The starting design was a 68-residue minibinder with an N-terminal strand and three helices, and it had no reliably predicted position on its target, an ATP-binding protein from Actinomycetota.

Target sequence: MTHSHIAFSRSITVQPDTSQLYEVRRFVESVAADATLDSERTFDLMVAVSEACANAVEHSGSPGLPVKVKAACRGGRLVIQICDYGGFRLPSTANGFQRDHRGLGLPLMVALMDEVRIAKLSGGGTKVTLSVKLPAPALC

Starting design: EEEYIIIRKEPFLSLLKKLVEIAKEEKDEEKVIDKLEKIIKKPYKDNPNIFKIMASIMDFFISLIKNQ

Here is the predicted structure of the unmutated complex.
């Protein structure tokens, strides 16, 4: 049996409100620990996920539409996907964004993660994908 | 599902370093914005949605730098 990283895929579904952010944070802390992500990168991941979830809550103007958080660990990366099913929303142009800097964590996510992807879901909604590289396995 | 934008840390950090140097050197905000638009236009000119997003991100960081 090799001592390579354990491959896994897990998800949690939460209602789009701030009381649920604690459960998302616990979920992400657990998957980061299982992926052996160090504490500094785990903190960065928690910050980025919190921003993505805050955006998902804001985008879910429709009542009762849940936010899905998926985590996958494989190939030396930990990947977190945050899906909302409201409407697809992107940061406005610089002029619109300059009037209100709050509520957009995209710059922060980009600064903290190794890769950020944004996709439009076919049924409407937004998927934000946050990736961090894992350290090389010490045993290999 | 339609992938809209991919932003990788290393190219972003390289661009951010240029932004900081330009913002420290140039006091005229319009000239700073003009220089930065030229820098991000080259790698993203063929995707106007990515260009808008990158411009918005850079504008956010310029605002932080100028306000301390």
């Amino acid at each position: 049996m090799t001592h390579s990283h354990i491959a896994f895929s897990r998800s949690i579904t939460v209602q789009p409100d701030t009381s649920q952010l604690y459960e998302v944070r616990r979920f992400v802390e657990s998957v980061a620990a299982d992926a052996t992500l160090d504490s500094e990168r785990t903190f960065d991941l928690m910050v980025a996920v919190s921003e993505a979830c805050a955006n998902a809550v804001e985008h879910s103007g429709s009542p009762g539409l849940p936010v899905k958080v998926k985590a996958a660990c494989r190939g030396g990366r930990l990947v977190i996907q945050i899906c909302d099913y409201g409407g697809f929303r992107l940061p406005s142009t610089a002029n619109g964004f300059q009037r209100d800097h709050r509520g957009l964590g995209l710059p922060l996510m980009v600064a903290l993660m190794d890769e950020v992807r944004i996709a439009k879901l076919s049924g409407g909604g937004t998927k934000v994908t946050l990736s961090v590289k894992l350290p090389a396995p010490a045993l290999c | 599902e339609e992938e809209y934008i991919i932003i990788r840390k290393e190219p972003f950090l390289s661009l951010l370093k240029k932004l900081v140097e330009i913002a420290k050197e140039e006091k005229d905000e319009e000239k700073v914005i003009d220089k930065l638009e030229k820098i991000i236009k080259k790698p993203y000119k063929d995707n106007p949605n990515i260009f808008k997003i990158m411009a918005s991100i850079m504008d956010f960081f310029i605002s932080l730098i100028k306000n301390q």

All structures and outcomes were computed rather than measured, with each effect judged by comparing predicted interfaces. Each mutant was made from, and compared with, the best design so far, called the reference. Every swap was in the binder.

## Mutant 1

I6V with R8P was predicted to diminish binding. Both swaps lay in the strand, but neither design settled on the target, so contacts could not explain the loss.

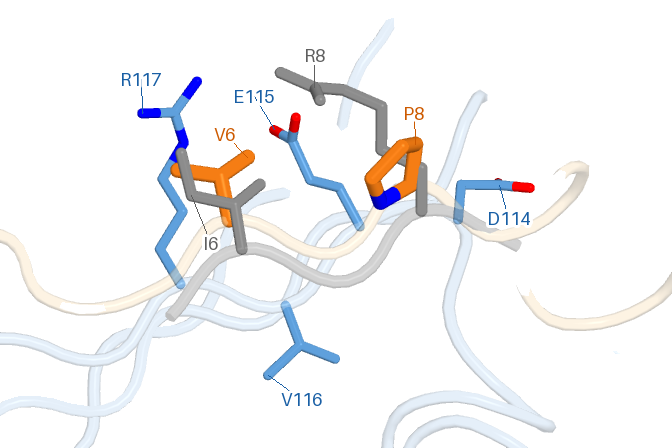
I6V and R8P near target D114 to R117, with old side chains gray, new ones orange and target residues blue. Each close-up shows one of several predicted models, with close polar atoms joined by dashes; some don't hold up in repeat predictions, and the text doesn't count them.

## Mutant 2

Predicted binding also fell with E2Y in the strand and I57K in helix 3. Again there was no dependable pose to interpret, and the starting design remained the reference.

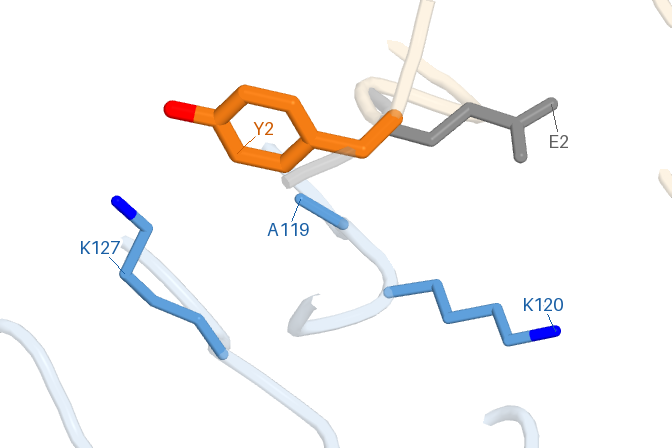
E2Y with target A119, K120 and K127.

## Mutant 3

I5V, in the strand, was predicted to boost binding and became the reference. The binder now took a defined position, with its V5 making a backbone hydrogen bond to target I118, as paired strands do. Isoleucine has the same backbone, so this bond did not explain why losing one methyl group helped.

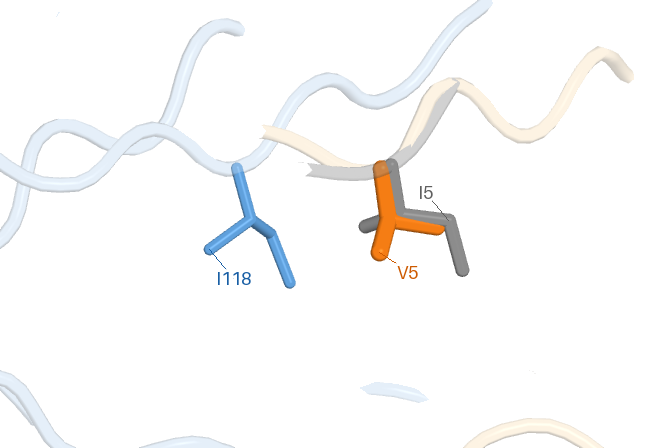
I5V beside target I118.

## Mutant 4

The same trim further along the strand, I7V, diminished predicted binding. Binder I7 had rested against target V110 and made a backbone hydrogen bond with target V116, whereas the mutant's placement was uncertain. Valine may have been too short to reach the target helix.

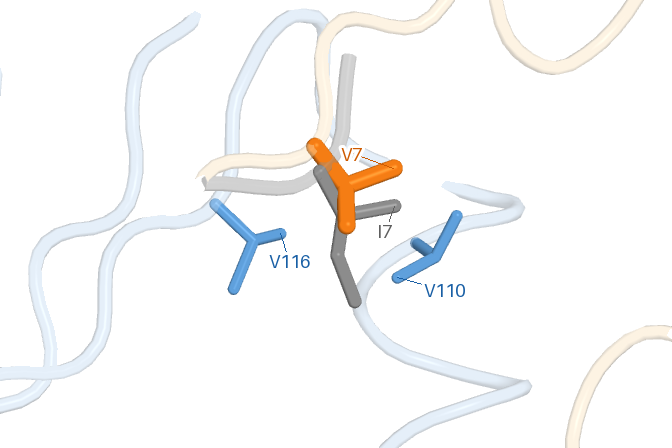
I7V with target V110 and V116.

## Mutant 5

E2P with D59K left predicted binding about the same, and neither was kept. Strand position 2 only grazed target A119 and K120, before and after. In helix 3, position 59 lost contact with target F97 and Q98, suggesting that those contacts contributed little.

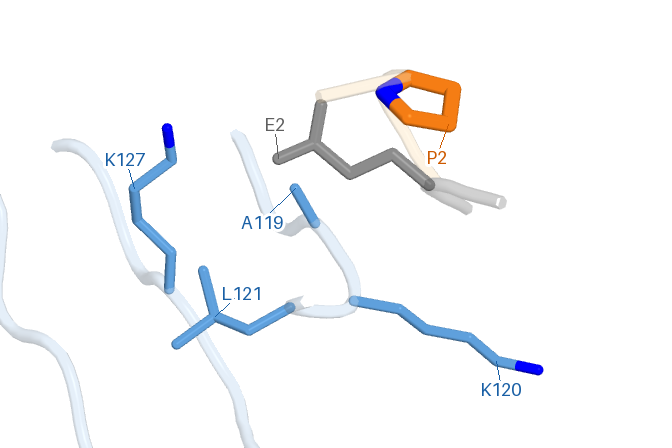
E2P near target A119 to L121 and K127.

## Mutant 6

S63N, in helix 3, made no appreciable difference to modelled binding and was set aside. The serine had merely brushed target R99 and the asparagine found no lasting partner, so there was probably little to lose.

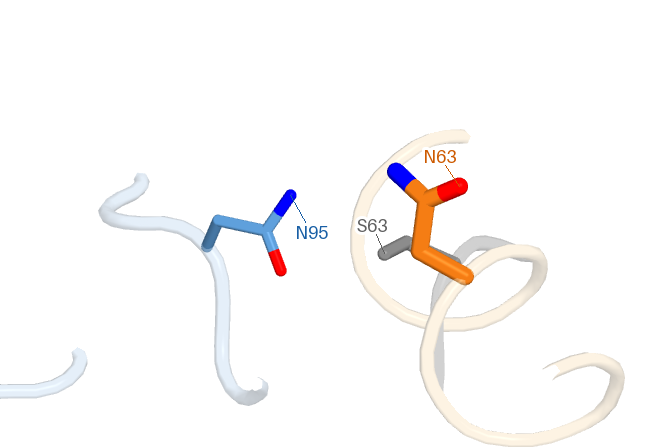
S63N near target N95, with the old binder laid onto the new pose.

## Mutant 7

Together, E1Y, K9L and D59H were predicted to diminish binding sharply. Binder E1, at the tip, had lightly touched target K120 and S122, and binder D59 had met target F97 and Q98. Binder K9, in helix 1, had lain against target M113 and D114, bonding to the latter's backbone. The mutant had no reliable pose, and no single swap could be blamed.

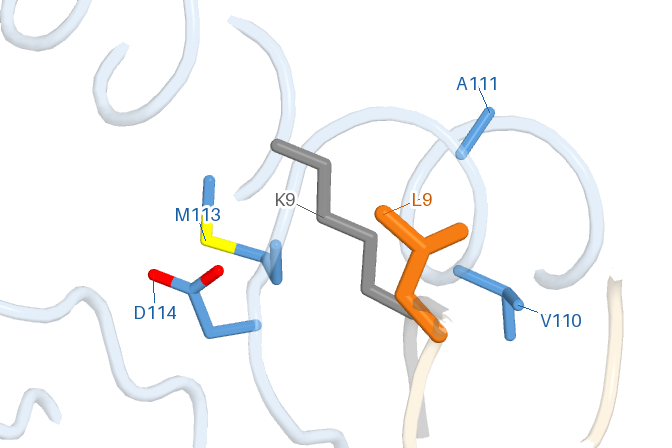
K9L with target V110, A111, M113 and D114.

## Mutant 8

With E37V and D59E, computed binding held steady, and the reference stood. Position 37, in helix 2, let go of target F97, while binder E59 still touched that ring but lost target Q98. This patch again looked dispensable.

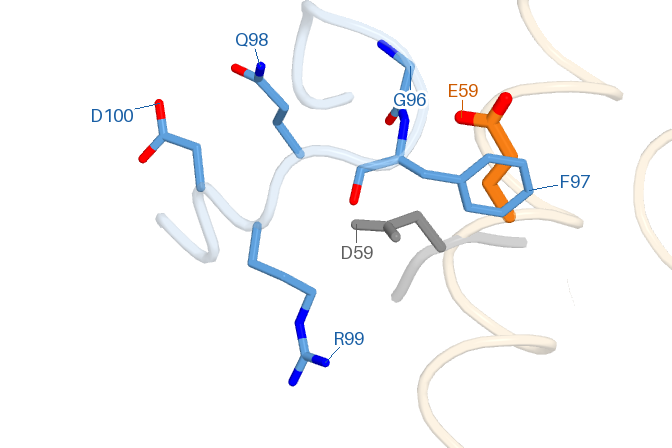
D59E beside target G96 to D100.

## Mutant 9

R8P alone was predicted to diminish binding. Binder R8 had formed a salt bridge with target E115, despite lying near the positive target R117. With proline, the pose became uncertain. Proline removes the charge and suits strands poorly, and either could have mattered.

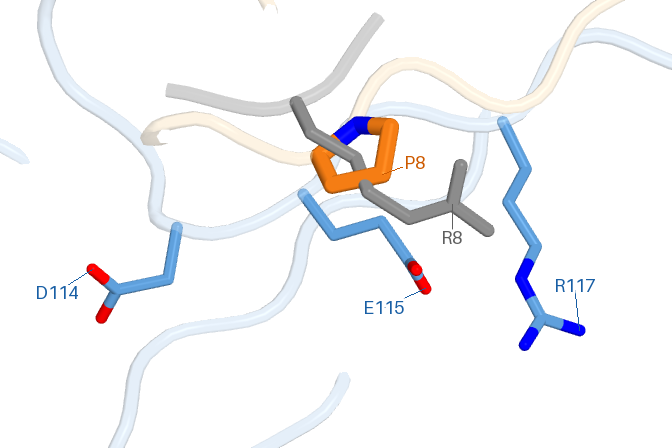
R8P with target D114, E115 and R117.

## Mutant 10

E2K with L36F had little effect on predicted binding and was not carried forward. Binder K2 gained a backbone hydrogen bond with target K120, while position 36, in helix 2, lost contact with target F97. These changes may have been minor or may have cancelled out.

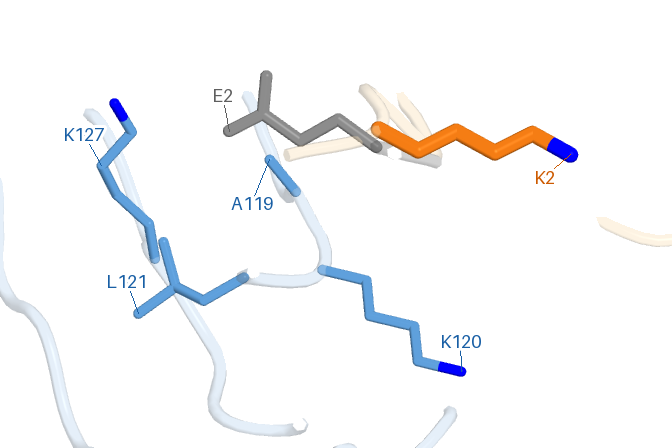
E2K near target A119 to L121 and K127.

## Mutant 11

A large drop in predicted binding followed R8A. The salt bridge to target E115 went, along with any settled pose. Since alanine lacks proline's backbone constraint, the two results together pointed to the value of a long, positive side chain beside this acidic part of the target.

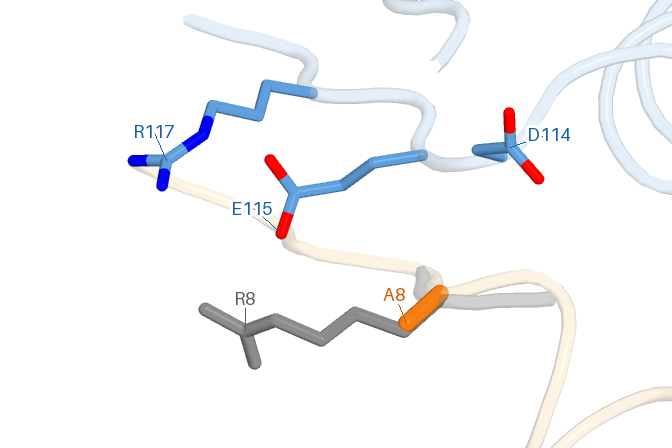
R8A with target D114, E115 and R117.

## Mutant 12

F60V, in helix 3, boosted predicted binding and joined I5V in the reference. Both side chains leaned on target P107. Elsewhere, binder Y4 gained contact with target K120, and binder S56 formed a hydrogen bond to target T93. Removing the bulky ring may have let the binder seat more comfortably.

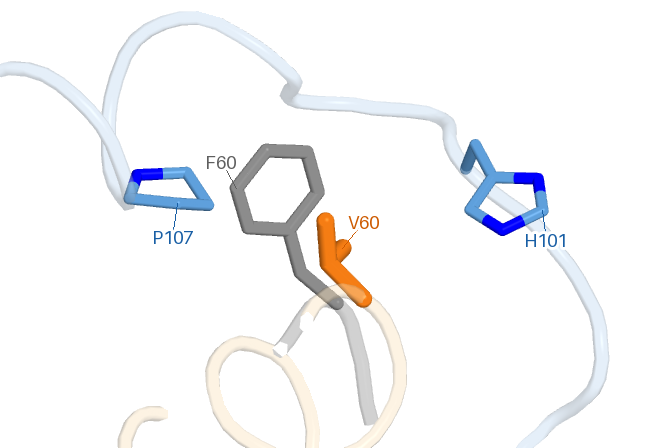
F60V beside target H101 and P107.

## Mutant 13

Combining E1Y, F12G and V60Y greatly diminished modelled binding. Binder E1 had formed a salt bridge with target K127, binder F12 in helix 1 had covered target V110 and A111, and binder V60 had touched target P107. No trustworthy pose remained. The lost charge, the stripped hydrophobic surface and the restored bulk were all plausible causes.

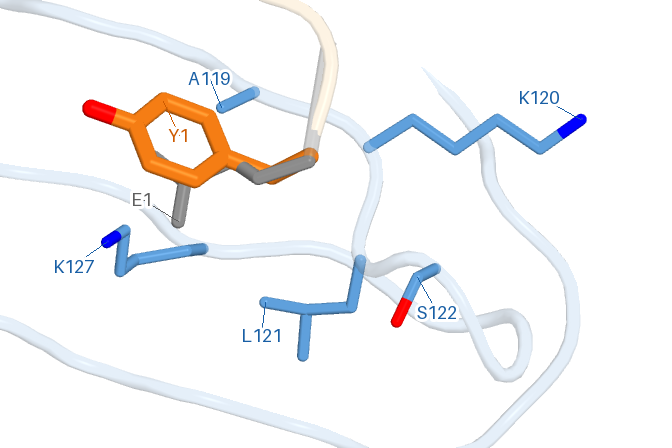
E1Y near target A119 to S122 and K127.

## Mutant 14

Two helix 3 swaps, I53V and I57M, were predicted to boost binding, and both entered the reference. Position 53 still met target L90, and position 57 still lay across target L106, P107 and V110. Binder F12 now reached target P107, although binder S56 lost its bond to target T93. Flexible methionine may have fitted this hydrophobic surface better, but neither swap was tested alone.

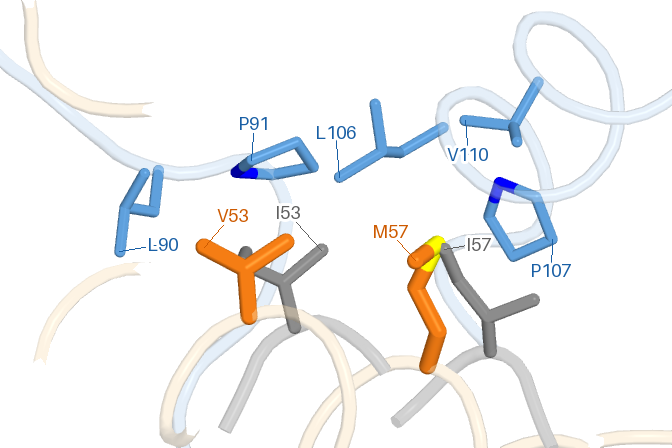
I57M and I53V with target L90, P91, L106, P107 and V110.

## Mutant 15

Y4D, in the strand, was computed to diminish binding. The tyrosine had nestled against target F88, L90 and I118. Aspartate instead touched target A119 and formed a salt bridge with target R117, while binder E1 lost its hold on target L121, S122 and K127. The new charge pair apparently could not repay these losses.

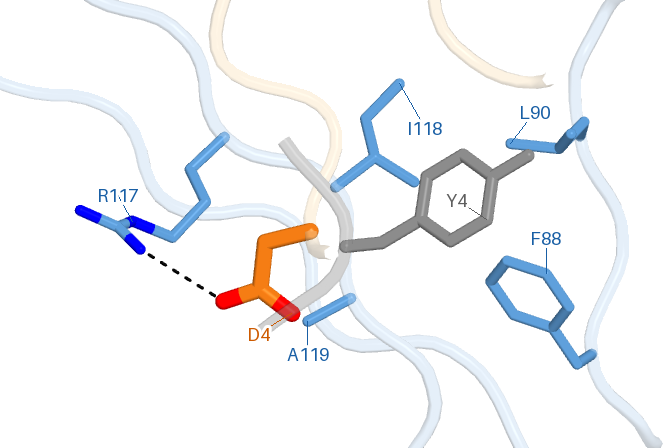
Y4D among target F88, L90 and R117 to A119.

## Mutant 16

R8K, K9Q and F61L together boosted predicted binding, giving a new reference. Binder Q9 kept the backbone bond to target D114 and added hydrogen bonds to the backbone of target A111 and M113, a role that suits glutamine's amide. Binder K8 stayed positive but lost the salt bridge to target E115, so that bridge was not essential here. In helix 3, binder L61 retained contact with target P107. Binder I7 also reached target L106, and binder V60 met target T93. The credit could not be divided among the swaps.

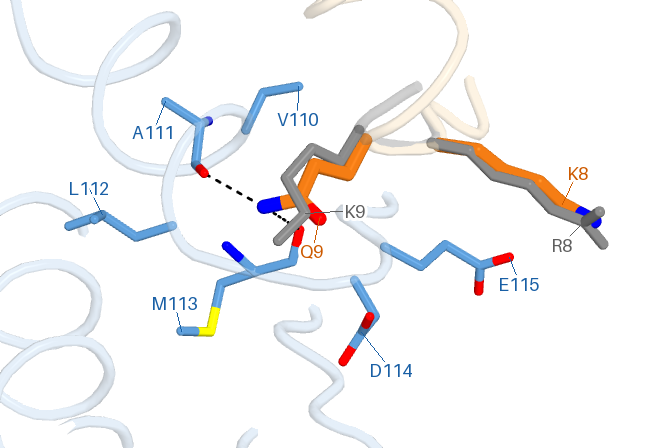
K9Q and R8K beside target V110 to E115.

## Mutant 17

Predicted binding fell steeply with E3F, in the strand. Binder E3 had formed a salt bridge with target R117, which phenylalanine cannot do, and the mutant had no dependable placement. That charge pair probably helped hold the strand in position.

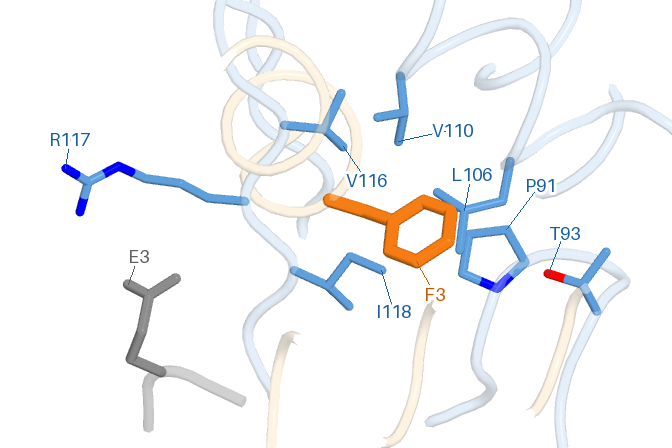
E3F laid onto the earlier design's pose, with target residues including V116, R117 and I118.

## What the target wants

The best design overall was mutant 16, carrying I5V, R8K, K9Q, I53V, I57M, F60V and F61L. It had a confidently modelled interface and was predicted to bind far better than the start.

Final design: EEEYVIIKQEPFLSLLKKLVEIAKEEKDEEKVIDKLEKIIKKPYKDNPNIFKVMASMMDVLISLIKNQ

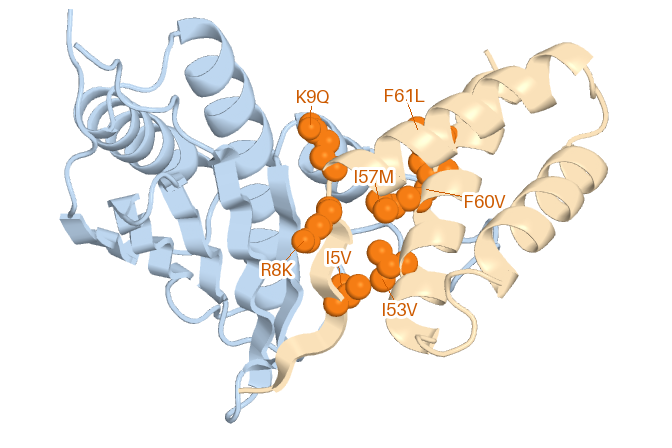
The final complex, with the target pale blue, the binder pale orange and side chains that differ from the start as orange spheres.

The predictions favored a binder strand paired, backbone to backbone, with target V116, I118 and K120. Along it, they preferred an acid at binder position 3 facing target R117, an aromatic ring at 4 against target F88 and L90, valine at 5, isoleucine at 7 and a long, positive side chain at 8. At either end, binder E1 paired with target K127 and binder Q9 bonded to the target backbone, though neither contribution was isolated.

They also favored hydrophobic cover for the target helix around L106, P107 and V110, supplied by binder I7, F12, M57 and L61. Binder V53 and L64 extended this cover to target L90 and L104, respectively, and valine did better than phenylalanine at binder position 60.

The swaps to avoid, by these predictions, were those that shortened binder I7, removed the charge at 3 or 8, or traded the ring at 4 for an acid. Mutants confined to binder positions 2, 36, 37, 59 and 63 made little difference.